# Tuning a nanobody against a NOD1-like protein

The target is nucleotide-binding oligomerization domain-containing protein 1-like, possibly a single domain of it: MWGNKIGDEGAKHFAEAIRNHPNLSAVSLAANGITFSGGKSLAAALKENTVLKSLWLHDNELTDDNAADFAEVIRSSTTIHQLWFINNKMTVNGVRLLASSLQYNPSITMLCMKDNLLSAEEVKEFENETRMVF

The starting binder is a nanobody (VHH) of 122 residues: DVQLVESGGGLVQPGGSLRLSCAASGFTDSLILMGWFRQAPGKEREFIGAILVEDGSDFYAVSVKGRFTISRDNSKNTLYLQMNSLRPEDTAVYYCAAQPDYLFPADDINYWGQGTLVTVSS

Modelled complex:
């Protein structure tokens, strides 16, 4: 815990802590070396958590598999408002899954995909979704 | 607490440029996010872009990406919005906002300026 990285094991421990956490509304797990396994554990915890409104996961190694996991969070959660995936490894395919899930959740106010694996042309595909930021 | 004062709004021609400033004062060391919102007549307030104070990461709404740039002068606690290639639909009151947390804007503690009007018209 003395370094900048908690890895997938640290993410799993944190997921257990937030699953039923009564008062944590926003948190950053930036730059922690989180990959598909840790991302999946965090998504599963968010499906059960009813308090957390904002989760920052920038500078990790999340992929389109994680985008699918978090799309399911968006479809089911009534409390999450913002998800921040700056500088991860999602492609336009993962971003499409996330974007399509937004229609099911009016509480989402911001979904950030800056510096993922999208071209400038692919970013323009989402210009009419005002809750997405790049 | 924190106070935010915007300036630099005005009338500009389509295709023109304008730079907005937001001076922050008070207990600014706790700020995590600073950014810009706008509200056009009859519309809800819309996110424009923000900057993460700790590392300078900036991000934007798709409608303004590539045309608008946020920067921050740490020595003066001033946030800027450079607006290029302005269009009539950019006409709005522009608000600076700041937050000492990772939820932006927040439901509870969130600092807002009073706004500065930008009109893009011939």

Residues are numbered sequentially along each chain, not by an antibody scheme. All structures here are computed, and every verdict on binding is a prediction drawn from them, not a measurement.

The site is a set of strands exposing the target's W56, W84, M110 and C112, bordered by loops that carry the charged K53, D59 and K114. All three nanobody CDR loops reach this surface, while the framework meets the target's C-terminal V133 and F134. Each mutant is built on and compared with the parent sequence, meaning the best design so far.

## CDR2, CDR3 and the charged rim

With S57R in CDR2, the nanobody is predicted to bind far better. Serine makes no stable contact, whereas arginine forms a salt bridge with target D59 and rests against target I86. Binder D55 also no longer sits near that acidic D59, so an attraction appears to replace a repulsion. This mutant becomes the parent sequence.

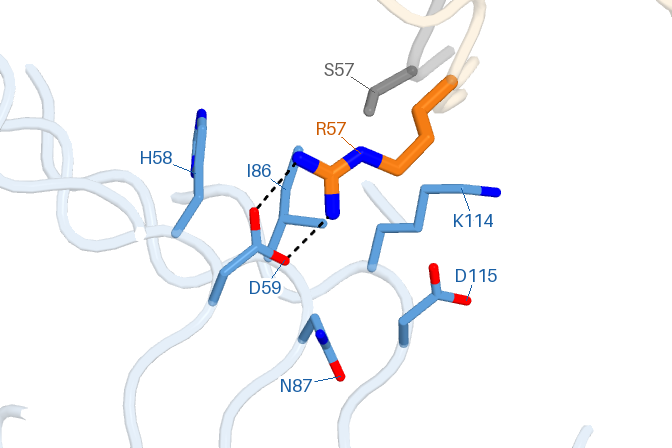
S57R beside target D59 and I86, with the old side chain gray, the new one orange and target residues blue. In every panel, a dashed line is a polar contact in that particular model; only those that persist from model to model count as bonds in the text.

D58Q+F104M, spanning CDR2 and CDR3, is predicted to bind far worse and is dropped. Glutamine keeps the backbone hydrogen bond to target K114 but loses the salt bridge. Methionine preserves the phenylalanine's contacts with target Q82 and W84 and adds M110. The missing charge is the likelier culprit, though the pair cannot establish that.

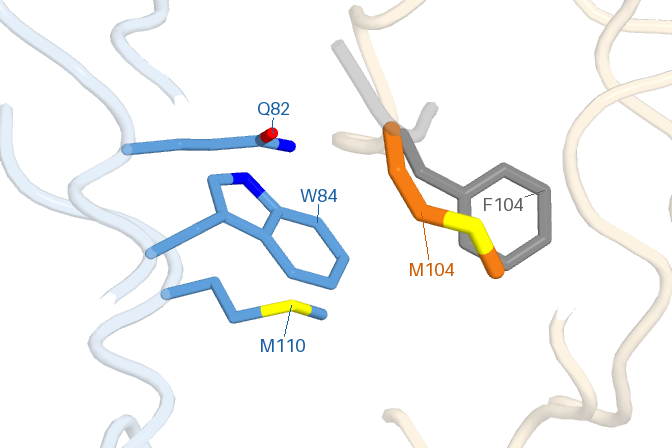
F104M among target Q82, W84 and M110.

The model makes R57L+Y102M much less likely to bind, so the parent sequence stands. Leucine cannot pair with target D59 and only grazes I86 and K114. In CDR3, methionine retains the tyrosine's partners, which points toward the lost salt bridge as the main cost.

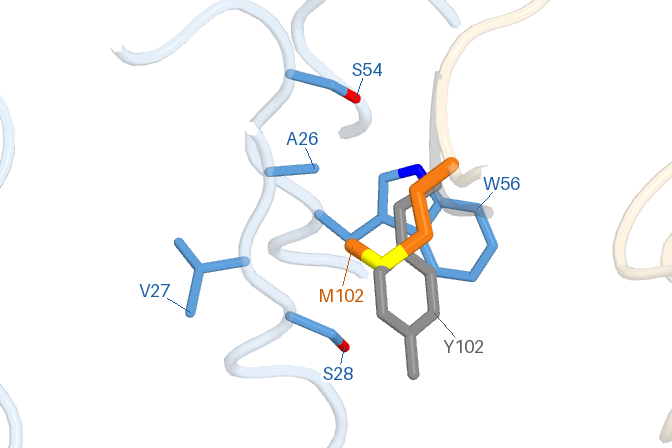
Y102M with target A26, V27, S28, S54 and W56.

On its own, D58T is predicted to bind far worse and is set aside. The backbone hydrogen bond to target K114 survives, but the salt bridge goes, and binder R57 and V62 slip off target I86 and F126, respectively. This single mutation suggests that the negative charge at position 58 matters.

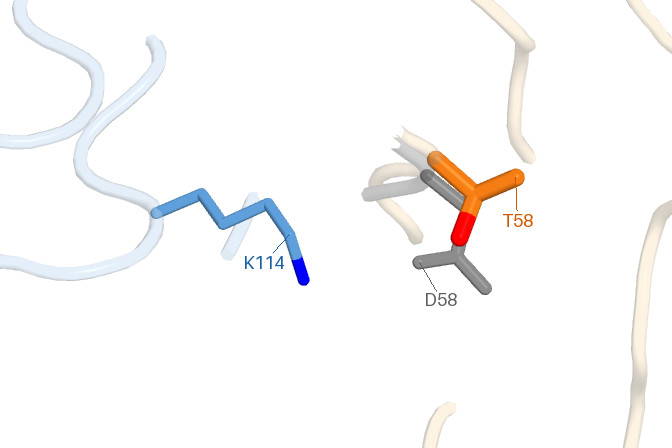
D58T opposite target K114.

D58L is also much less likely to bind, by the model, and is not kept. No reliable pose emerges, so the new contacts are unknown. Plausibly, a hydrocarbon side chain is a poor replacement for the carboxylate that pairs with target K114.

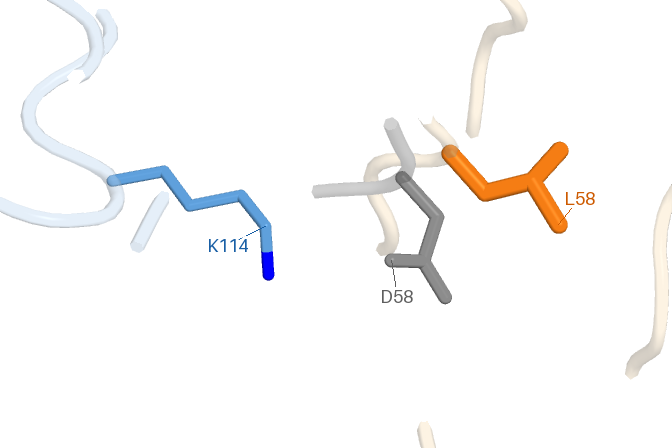
The D58L mutation and target K114.

## The strand face around the tryptophans

For F59M+Y102Q, predicted binding is far worse, and both mutations are discarded. In CDR2, methionine still touches target W84, C112 and V133 but loses K114. Glutamine gives up the tyrosine's packing against target A26, V27, S28 and W56, along with its backbone hydrogen bonds. The whole binder shifts, making the blame hard to divide.

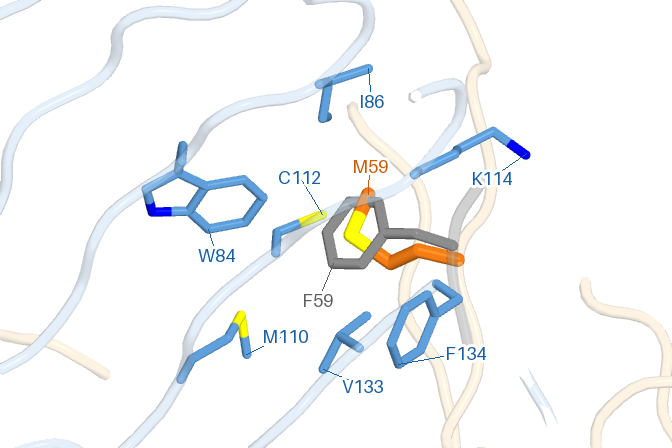
F59M near target W84, C112, K114 and V133.

L33I+L52W, in CDR1 and CDR2, is predicted to bind far worse and goes no further. Tryptophan reaches beyond target W56 to H58 and W84, but isoleucine only brushes the two target tryptophans that L33 lies against. Binder F59 also trades target K114 for M110. The bulky new ring may disturb its neighbors' fit.

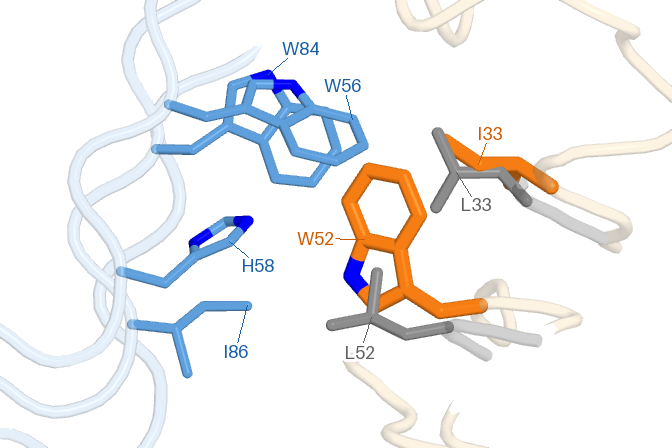
L33I+L52W with target W56, H58 and W84.

By the model, L33F+F59N is much less likely to bind, leaving the parent sequence in place. The mutant cannot be positioned with confidence, so contacts offer no explanation. A ring at 33 might crowd the target's tryptophans, and polar asparagine might suit the hydrophobic patch under binder F59 poorly.

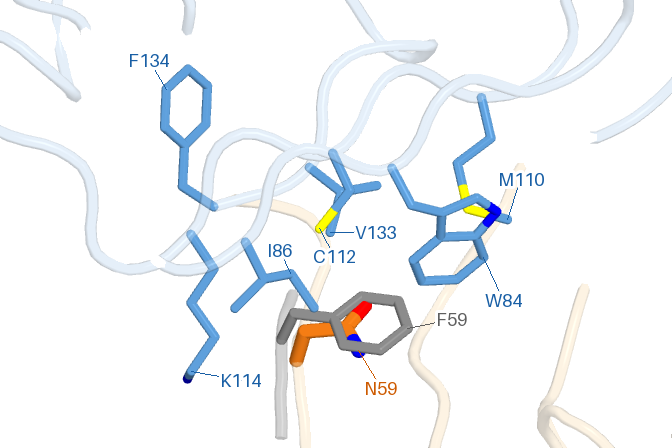
F59N with target W84, M110, C112 and V133.

R57K+F59M is predicted to bind far worse and is rejected. Lysine keeps the salt bridge to target D59, and methionine exchanges target K114 for I86 while holding its other partners. Such modest differences do not explain so large a drop. The flat shapes of arginine's guanidinium group or phenylalanine's ring may matter.

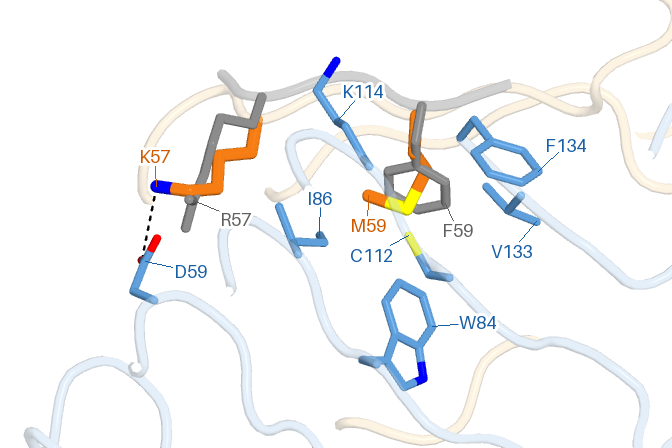
R57K+F59M around target D59, W84, I86 and K114.

## CDR3 and its neighboring loops

D101W+Y102E leaves predicted binding about the same and is not adopted. Binder D101 only skims target A26, and tryptophan finds no lasting partner. Glutamate loses all of the tyrosine's contacts, including backbone hydrogen bonds to target S54 and W56. The contacts do not explain why this is tolerated, but the result cautions against calling Y102 indispensable.

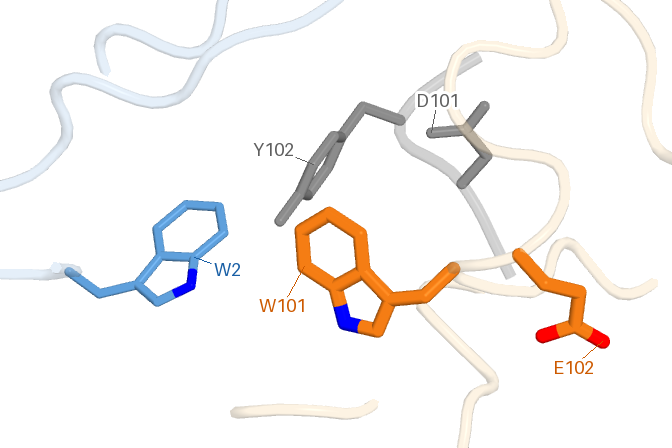
D101W+Y102E with target W2, the old binder overlaid on the new pose.

L103T is about as likely to bind as the parent sequence, by the model, and does not replace it. Leucine lies against target K53, S54 and Q82, while the smaller threonine makes only glancing contact with A26, S54 and Q82. Leucine's packing on this polar patch seems to contribute little.

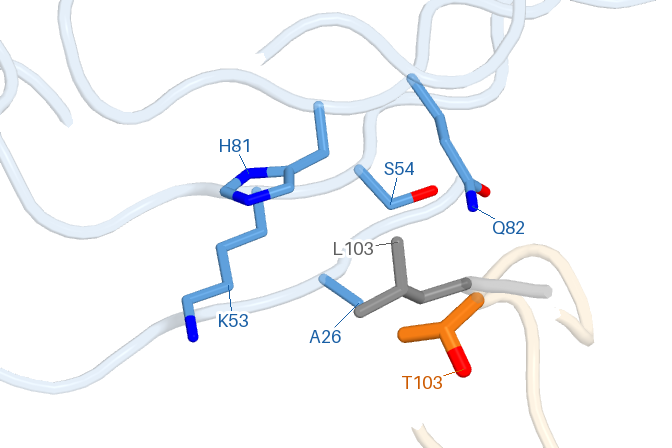
L103T near target A26, K53, S54 and Q82.

L33I+L103V is predicted to bind better and becomes the parent sequence. Isoleucine holds both target W56 and W84 here, unlike in the mutant with L52W, while valine retains only target S54. Neither gains a partner, so a subtler improvement in fit may be responsible, and the credit cannot be assigned to either alone.

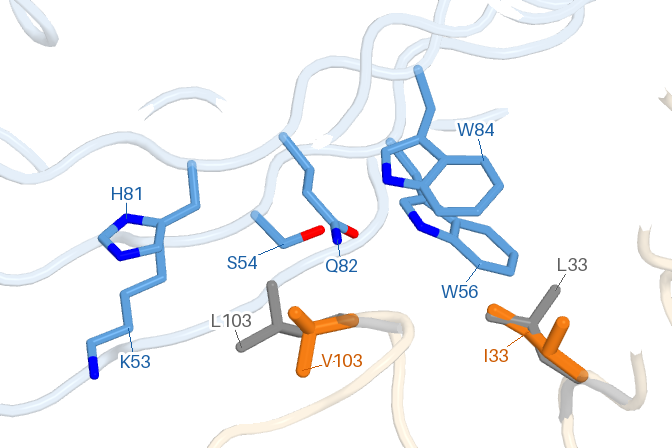
L33I+L103V with target S54, W56, Q82 and W84.

With R57Q+F104I, the model finds binding much less likely, and the pair is dropped. There is no dependable pose to inspect. Neutral glutamine cannot make arginine's salt bridge to target D59, and isoleucine lacks the ring that meets target W84, so either could contribute.

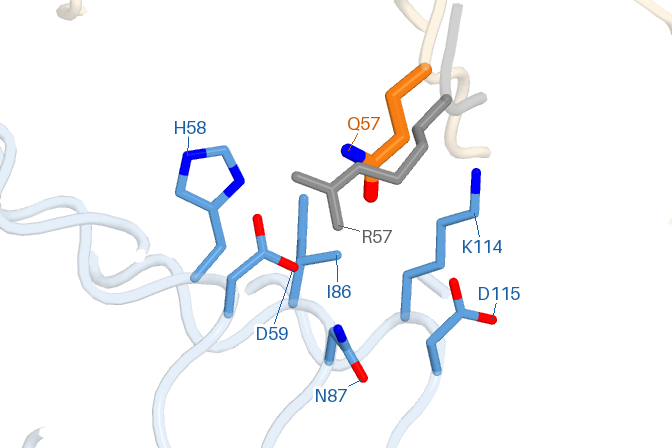
R57Q with target H58, D59 and I86.

In CDR1, I32W+I33M is predicted to bind worse, so both isoleucines stay. Tryptophan keeps contact with target W56, but methionine leaves that residue and scarcely reaches W84. Binder Y102 also loses its backbone hydrogen bonds to target S54 and W56, suggesting that changes in CDR1 can unsettle CDR3.

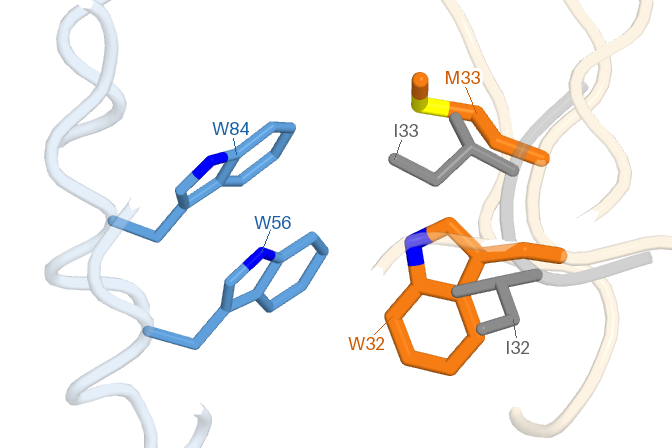
I32W+I33M beside target W56 and W84.

Predicted binding is far worse for R57H+Y102T, which is not carried forward. Histidine, shorter and mostly neutral, keeps target I86 but forms no salt bridge, and binder D55 again sits near target D59. Threonine retains only packing against target W56. The electrostatic loss is a plausible cause, though both positions give something up.

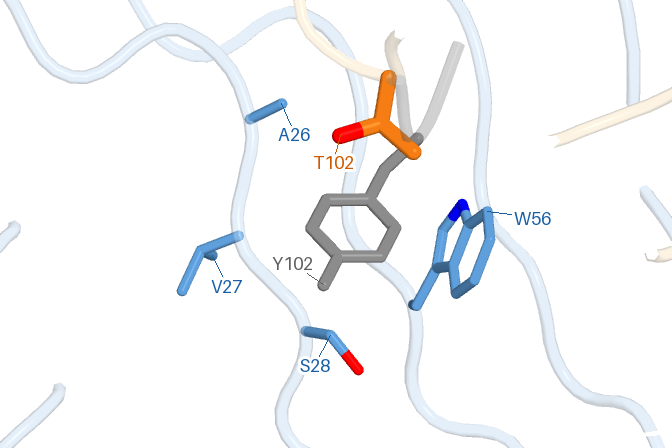
Y102T near target A26, V27, S28 and W56.

F59V+Y102V is less likely to bind, by the model, and the parent sequence remains. The valines keep nearly all of the aromatics' partners, losing only target S28, while binder F104 comes off target W84. Small side chains may touch the same residues yet cover less of their surface.

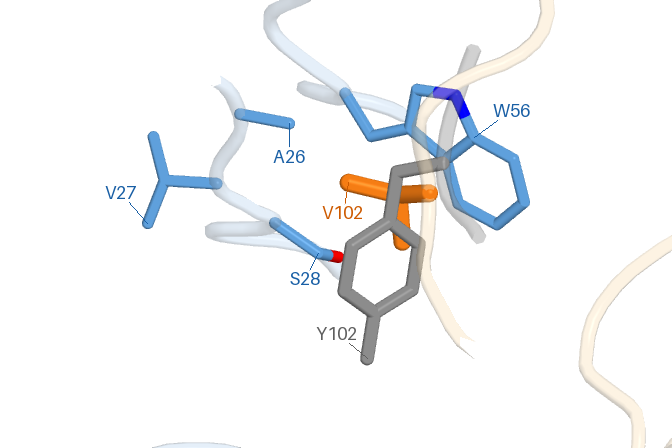
Y102V against target A26, V27, S28 and W56.

## From the H81 loop back to the strands

The CDR3 mutant V103Q+P105D is predicted to bind better and takes over as the parent sequence. Proline hardly reaches target Q82, whereas aspartate hydrogen-bonds to target H81 and contacts T109. Glutamine swaps valine's packing against target S54 for light, scattered contacts. The new hydrogen bond is an appealing explanation, but P105D is not tested alone.

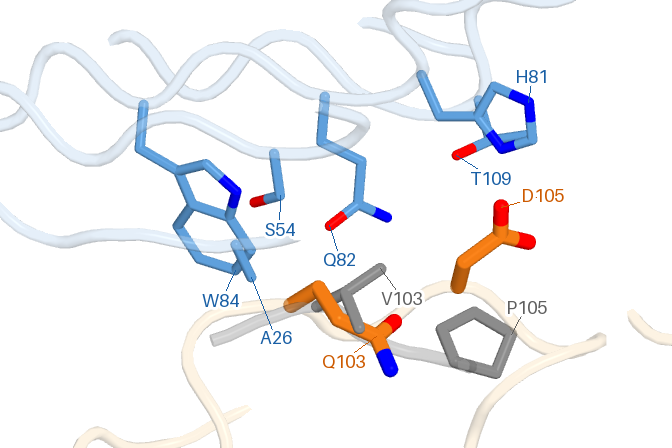
V103Q+P105D with target S54, H81, Q82 and T109.

I33H+F59I is predicted to bind far worse and is discarded. Histidine still meets target W56 and W84, but brings polar atoms to a hydrophobic spot. Isoleucine misses target I86 and M110, both of which F59 reaches in this parent sequence. Either change could weaken the packing.

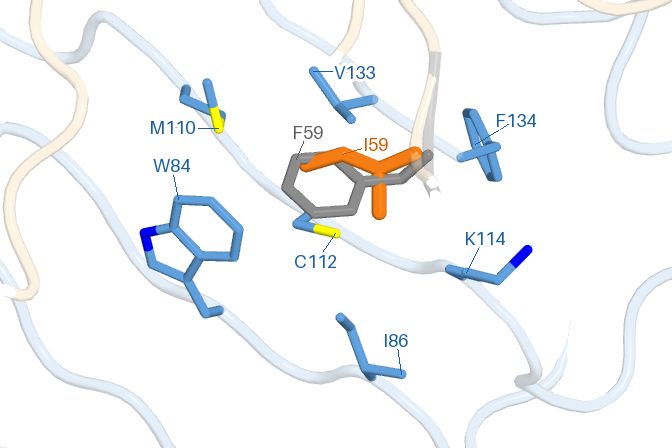
F59I among target W84, I86, M110, C112 and V133.

## What the target wants from a binder

The best design carries L33I+S57R+L103Q+P105D and is predicted to bind far better than the start, with a confidently modeled interface.

Its sequence is: DVQLVESGGGLVQPGGSLRLSCAASGFTDSLIIMGWFRQAPGKEREFIGAILVEDGRDFYAVSVKGRFTISRDNSKNTLYLQMNSLRPEDTAVYYCAAQPDYQFDADDINYWGQGTLVTVSS

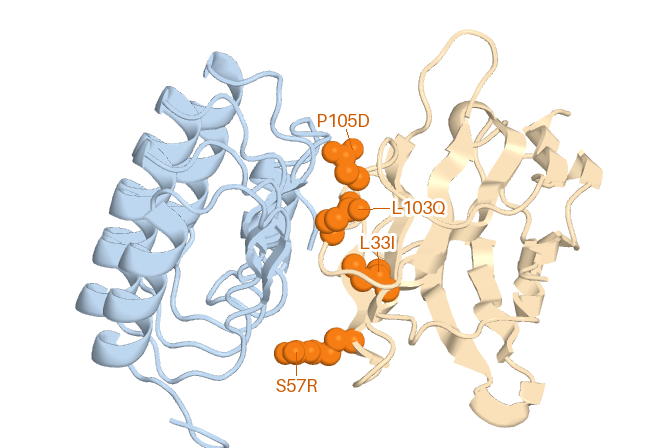
The final complex, with the target pale blue, the binder pale orange and side chains that differ from the start as orange spheres.

The predictions favor complementary charges in CDR2: arginine at 57 for target D59, and aspartate at 58 for target K114. These are the clearest preferences, since single mutations support both. Across the strands, they favor hydrophobic cover from binder I32, I33 and L52 and the rings of F59 and F104, although that evidence comes from paired mutations. Binder Y102 is a sensible default, despite one tolerated replacement.

Binder position 103 accepts smaller or polar side chains, and aspartate at 105 offers a hydrogen bond to target H81. The framework's F47, Y60, V62 and K65 contact the target's C-terminal region and remain untested. The predictions argue against removing either CDR2 charge, replacing F59 with a nonaromatic residue, or adding bulk beside the target's W56 and W84.